# Reshaping a nanobody against prophage pi2 protein 38

The target was prophage pi2 protein 38 from Carnobacteriaceae, possibly a single domain of it.

Target sequence: MSKKKLIFDTVKSLGIEISYNQSTSDTLPKIVYSFVSSRSTRLSNKKHDKHVRYQLMYYAQQALDVETDVNLLAIENALEEAGLLTTDWMEISDIDSDSELGYFDYLIEVI

Starting nanobody, numbered sequentially: QVQLQESGGGLVQAGGSLRLSCAASGTTGPFAFMGWYRQAPGKERELVAGIYVSGSIDYADSVKGRFTISRDNAKNTVYLQMNSLKPEDTAVYYCAVRGLGAPGDSEENYYWGQGTQVTVSS

Computed backbone of the complex, before any changes:
Amino acid sequence: MSKKKLIFDTVKSLGIEISYNQSTSDTLPKIVYSFVSSRSTRLSNKKHDKHVRYQLMYYAQQALDVETDVNLLAIENALEEAGLLTTDWMEISDIDSDSELGYFDYLIEVI
Amino acid sequence: QVQLQESGGGLVQAGGSLRLSCAASGTTGPFAFMGWYRQAPGKERELVAGIYVSGSIDYADSVKGRFTISRDNAKNTVYLQMNSLKPEDTAVYYCAVRGLGAPGDSEENYYWGQGTQVTVSS
């Protein structure tokens, strides 16, 4: 199963709206995730240990406490339980366009 | 390991009501999903109602407007309020919970109750 599909299925199983590259719904909370990068190492002049990185942007109606929010914790824990490696959640304070619509943005990456 | 304690089934006349309860114990983390399935004689097990950790709720079309699922976070318990019961609601009702992780990757993340009989007489 590809990392792209595993991320989608895992998050969807929590009952959280998720889409790839662009949102298909006005529903909040929601996740939009995208491909960031791909890196491979080589062994015996063949590609080996392909490493793909995805980012997940979580959009919320209300400001969240990243240490205690049930959904943020559940997403991180579910991805790890699925065998994916994640970064810590990051609050995105530099994106002003979404704040005019009342959005609060949180980012986690799958590495 | 997860242990499930179901209660609330029984015999009721059509138009009546029942409330099913299922208390889950085991791990300290939240369950990704808690819900109710049913199986009538000669039929496959089907989802009746489910509530996700996100708060999202699914109902089978046949029970929408009559059944209400809810969750008590303090007791880690899921409830099914069944109103306006019909003879076709007769089945064994199973509580089910699923831990965190990818769906379908591990049967050990999906735990079932023993089932409770609901019988609706006409």

Every structure and outcome here was predicted by computer, and nothing was measured in a lab.

## The CDR3 tip and the CDR2 turn

Round 1 made two substitutions in the nanobody's CDR3, L100->F and P103->V. L100 had rested against target N77 and A78, and P103 against target D9 and S13. The variant ranked worse than the starting design, which remained the baseline. It could not be placed reliably on the target, leaving the cause unclear.

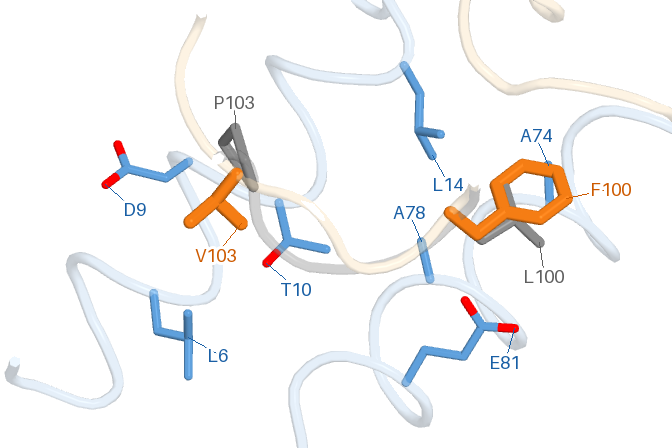
L100->F and P103->V near target D9 and A78, with old side chains gray, new ones orange and target residues blue. Here and below, any dashes link polar atoms that lie close in one sampled model; the text counts only contacts that most of the models share.

Round 2 combined A32->Y, Y52->L, V53->H and P103->Q. A32 had grazed target S13 and L14, Y52 had covered S13 through G15, V53 had met L14 and A74, and P103 had met D9 and S13. Predicted affinity fell sharply, and no dependable pose emerged. Losing the broad tyrosine ring may have contributed.

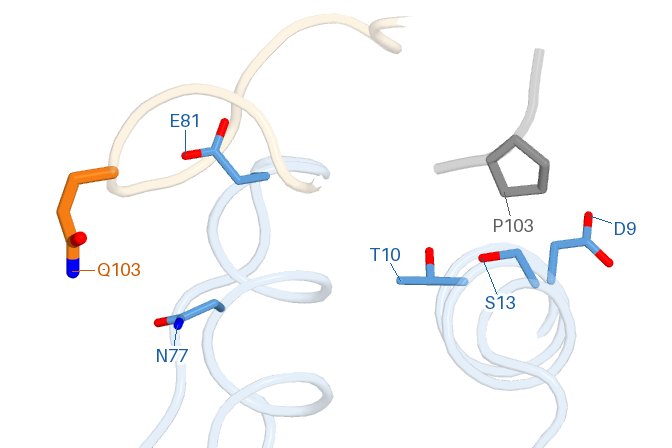
P103->Q, overlaid on the baseline pose, near target D9 and S13.

Round 3 tried S56->R and A102->T. S56 had hydrogen-bonded to the backbone of target G15, while A102 had brushed target L6, T10 and A82. The pair scored above the start and became the baseline. R56 lay against G15, perhaps because a long side chain can cover glycine's exposed backbone, and T102 grazed target S13. Binder S54 also gained packing against target I16, while P103 lost its packing against target D9.

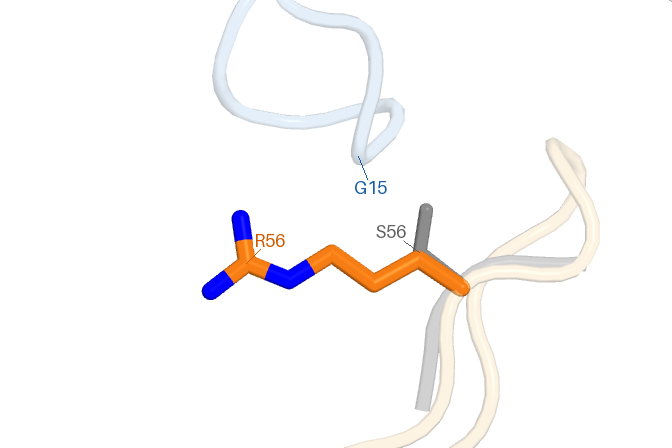
S56->R beside target G15.

## The loops around target S13

Round 4 introduced A32->W, Y52->L, R98->Q and G101->T. A32 and Y52 had bordered target S13 and L14, R98 had hydrogen-bonded to the S13 backbone, and G101 had skimmed target T10, A78, E81 and A82. The design was predicted to bind far worse. Its placement was uncertain, possibly because several contacts around S13 were disturbed together.

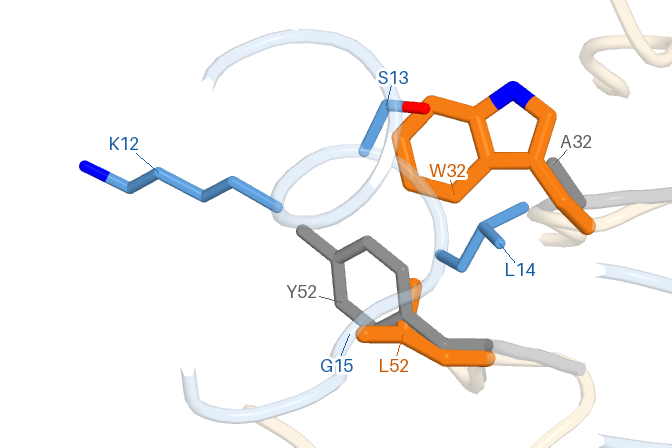
A32->W and Y52->L, overlaid on the baseline pose, near target K12 through G15.

In round 5 came Y52->D, R98->P, G101->S and T102->V. Of the old residues, G101 had lain near target A78 and the others had touched target S13. Predicted affinity dropped steeply, with no trustworthy pose. Aspartate offers little packing surface and proline cannot donate a hydrogen bond, so either could have hurt.

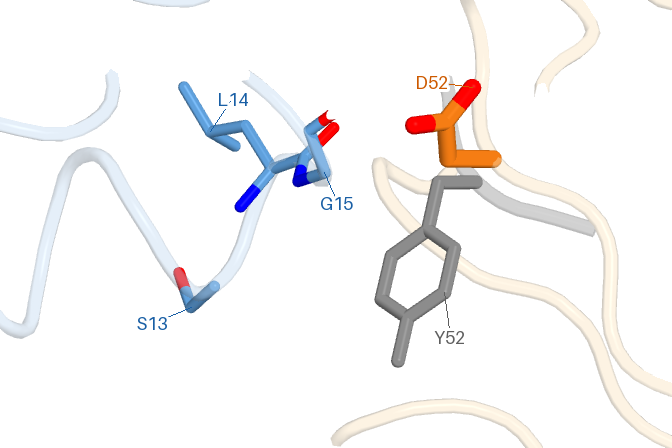
Y52->D, overlaid on the baseline pose, beside target S13 through G15.

Round 6 made E108->D and N109->Y, at positions without lasting target contact. The variant ranked about level with the baseline and was not kept. Neither new residue engaged the target. Binder P103 gained packing against target L6 and D9, and G104 a backbone hydrogen bond with D9, to no evident benefit.

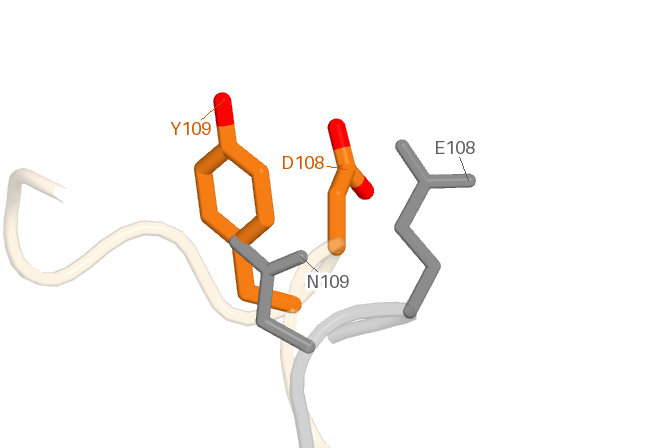
E108->D and N109->Y, with no target residue close enough to draw.

Round 7 paired R98->L, at the hydrogen bond to target S13, with G101->N, at the light contact around target A78. It scored far below the baseline and gave no reliable pose. Leucine's side chain cannot make that bond, and asparagine may have crowded a spot suited to glycine.

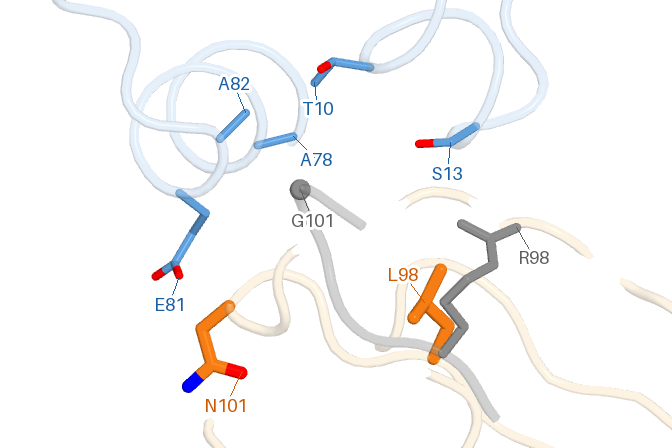
R98->L and G101->N, overlaid on the baseline pose, near target S13 and A78.

## Position 54 and the target backbone

Round 8 brought A32->S, S54->E, G101->S and T102->H. S54 had hydrogen-bonded to the backbone of target L14 and G15 and nestled against G15 and I16; the other three had made only glancing contacts. The variant ranked far worse, with no clear placement. Glutamate may be a poor partner for backbone carbonyls, which need a hydrogen-bond donor.

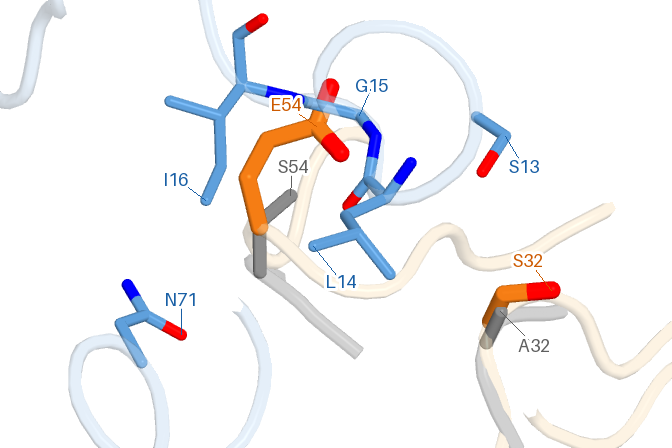
S54->E and A32->S, overlaid on the baseline pose, near target S13 through I16.

Round 9 tested S54->Y at the same backbone contact, plus T102->L, where threonine had grazed target S13. Predicted affinity fell a long way. The pose was unresolved, though a rigid ring might fit badly where serine had sat.

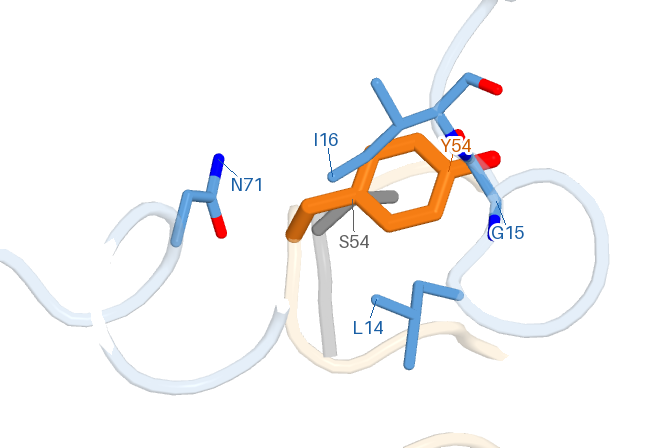
S54->Y, overlaid on the baseline pose, near target L14 through I16.

Round 10 combined S54->R, R98->I, L100->R and P103->V. S54 and R98 had bonded to the target backbone, L100 had leaned on target A78, and P103 had no persistent partner. This design scored far below the baseline and lacked a credible pose. Disturbing both backbone contacts while putting a charge on a nonpolar patch was plausibly too much.

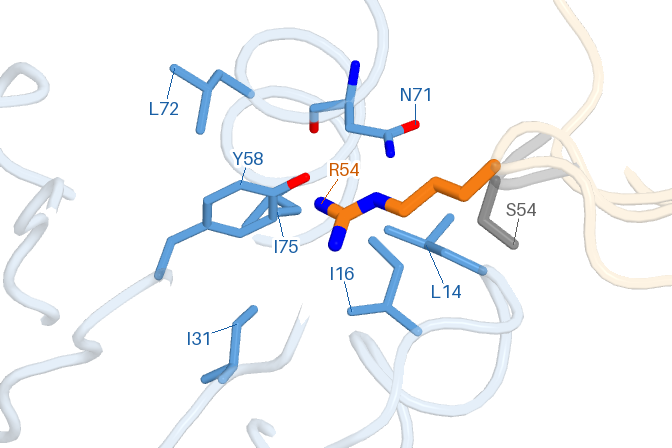
S54->R, overlaid on the baseline pose, near target L14, I16 and N71.

## Packing against target G15 and A78

Round 11 made F33->Y, Y52->F, R56->L and L100->F. F33 had no regular contact, Y52 and R56 had both met target G15, and L100 had met target A78. Predicted binding was much worse. With no reliable pose, the loss could not be traced to any one substitution.

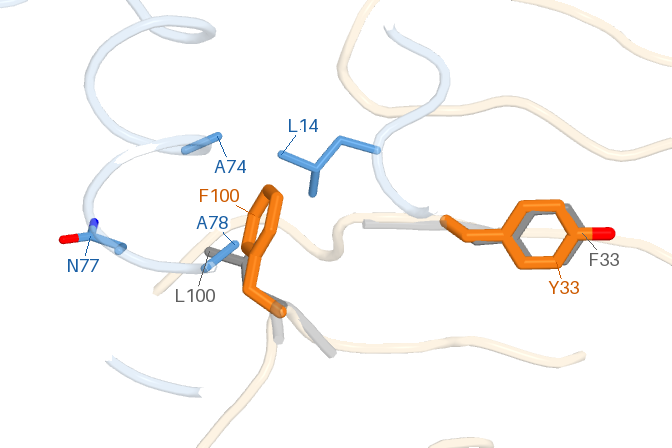
L100->F and F33->Y, overlaid on the baseline pose, near target L14 and A78.

Round 12 tried R56->Y and G101->Y, replacing residues that had lain against target G15 and brushed the region of target A78, respectively. The pair ranked far worse and could not be positioned with confidence. Tyrosine at 101 may have cost the loop room or flexibility.

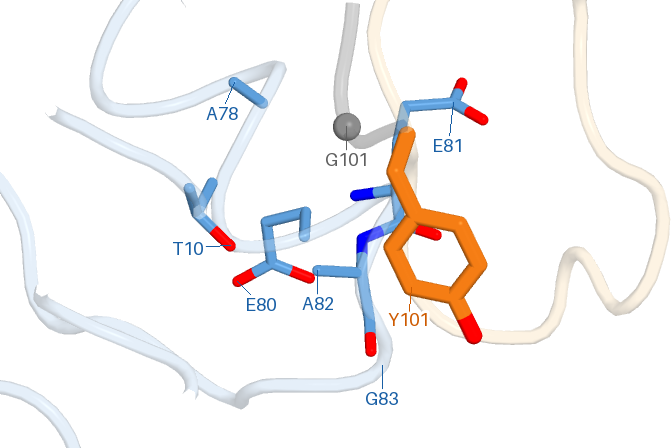
G101->Y, overlaid on the baseline pose, near target T10, A78 and E81.

Round 13 introduced L100->M, at the contact with target A78, and P103->N, where proline had no steady partner. Predicted affinity was essentially unchanged, so the baseline stayed. M100 reached target L14, A74, A78 and E81, and N103 met target M1. Flexible methionine seemed tolerated, but wider contact brought no advantage.

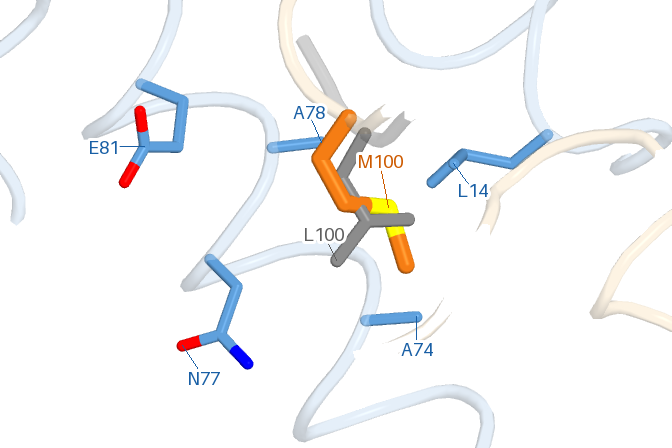
L100->M among target L14, A74, A78 and E81.

Round 14 paired Y52->D with V53->I. Y52 had covered target S13 through G15, and V53 had touched target L14 and A74. The variant scored far below the baseline, its placement uncertain. Every design that replaced Y52 had fared badly, suggesting the tyrosine mattered, although it was never changed alone.

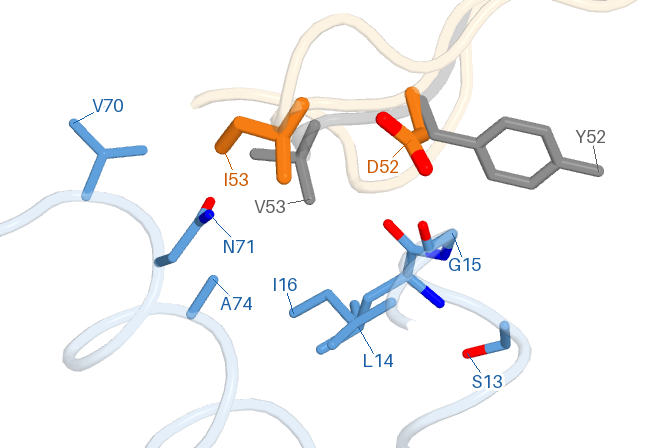
Y52->D and V53->I, overlaid on the baseline pose, near target L14, G15 and A74.

## Hydrogen bonds along target S13 and L14

Round 15 made R98->Y, G99->P, L100->I and G104->Q. R98 had bonded to the target S13 backbone and L100 had rested on target A78, while neither glycine had a lasting contact. Predicted affinity rose, and all four substitutions entered the baseline.

Y98 kept the hydrogen bond and also pressed against S13, I100 met target N77 and A78, and Q104 touched S13 and formed a backbone hydrogen bond with target D9. The backbone of binder T102 bonded to S13 too. P99 made no steady contact but may have stiffened the loop. Together these gains apparently outweighed binder V53 leaving target A74 and binder D105 approaching the similarly charged D9.

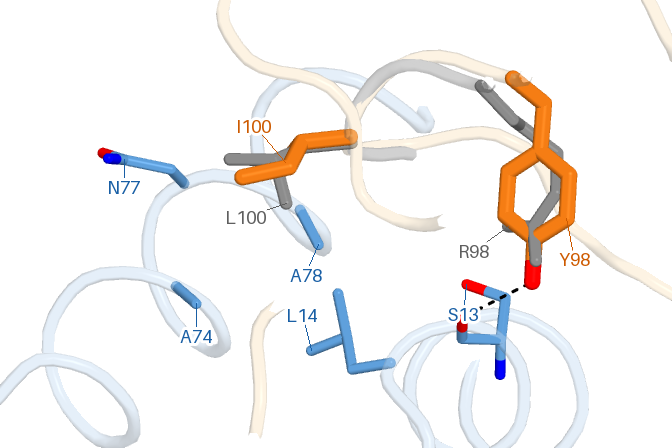
R98->Y and L100->I near target S13, N77 and A78.

Round 16 tested Y98->R, where tyrosine had bonded to and covered target S13, with E108->D, away from the target. The design was predicted to bind worse and was dropped. R98 kept the hydrogen bond without the packing, and the backbone bonds from binder T102 and Q104 vanished, although V53 regained target A74 and the like charges separated. Since E108->D had been part of a neutral pair in round 6, losing the ring was the likelier cause.

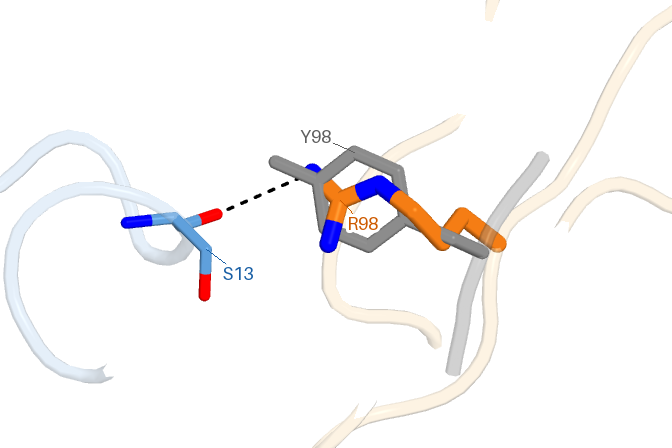
Y98->R beside target S13.

Round 17 combined G29->F and S54->Q. G29 had no stable contact, while S54 had bonded to the backbone of target L14 and G15 and touched I16. The variant ranked better and became the baseline.

The pose shifted, and Q54 hydrogen-bonded to both the L14 backbone and target N71. Binder A32 gained packing against target S13, G101 bonded to S13 through its backbone, and R56 traded packing for a hydrogen bond to the G15 backbone. Y52 no longer rested on S13, nor V53 on L14. Glutamine's neutral amide, both donor and acceptor, may have suited a site where glutamate, tyrosine and arginine had accompanied losses. F29 had no steady target contact, though an indirect role remained possible.

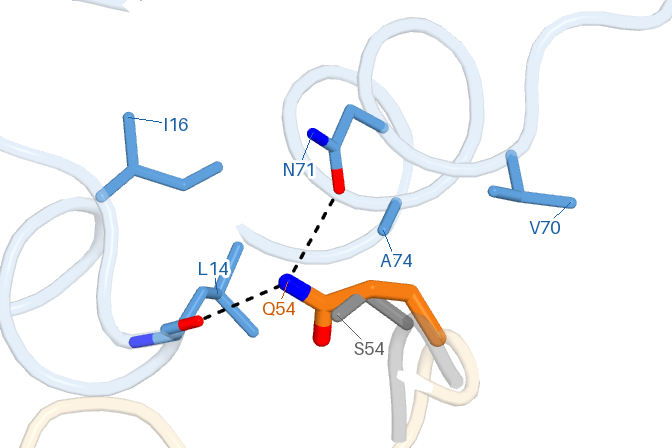
S54->Q near target L14 and N71, with the previous binder overlaid on the new pose.

## The whole interface

The best design came from round 17 and carried G29->F, S54->Q, S56->R, R98->Y, G99->P, L100->I, A102->T and G104->Q. It ranked far better than the start, and its interface was predicted with moderate confidence.

Final sequence: QVQLQESGGGLVQAGGSLRLSCAASGTTFPFAFMGWYRQAPGKERELVAGIYVQGRIDYADSVKGRFTISRDNAKNTVYLQMNSLKPEDTAVYYCAVYPIGTPQDSEENYYWGQGTQVTVSS

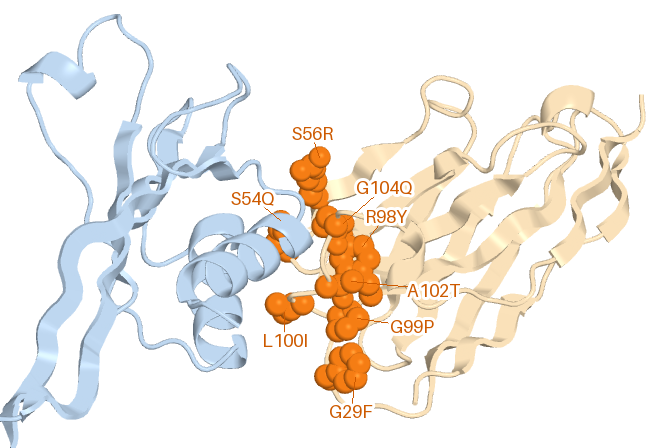
The final complex, with the target pale blue, the binder pale orange and side chains that differ from the start as orange spheres.

The predictions favor a binder that grips target S13 through G15 with both CDR2 and CDR3. That means tyrosines at 52 and 98 to cover this stretch, a compact or flexible neutral hydrogen-bonding residue at 54, preferably glutamine, and a side chain such as arginine at 56 to reach the G15 backbone. They also favor a nonaromatic, nonpolar residue at 100 against target A78, glycine at 101, and glutamine at 104 against target K12 and S13. Proline at 103 meets target D9 but appears replaceable.

They argue against replacing Y52 or G101, putting a charge or a ring at 54 or 100, or giving 98 a side chain that cannot hydrogen-bond. Because the substitutions always came in groups, each of these preferences is an inference.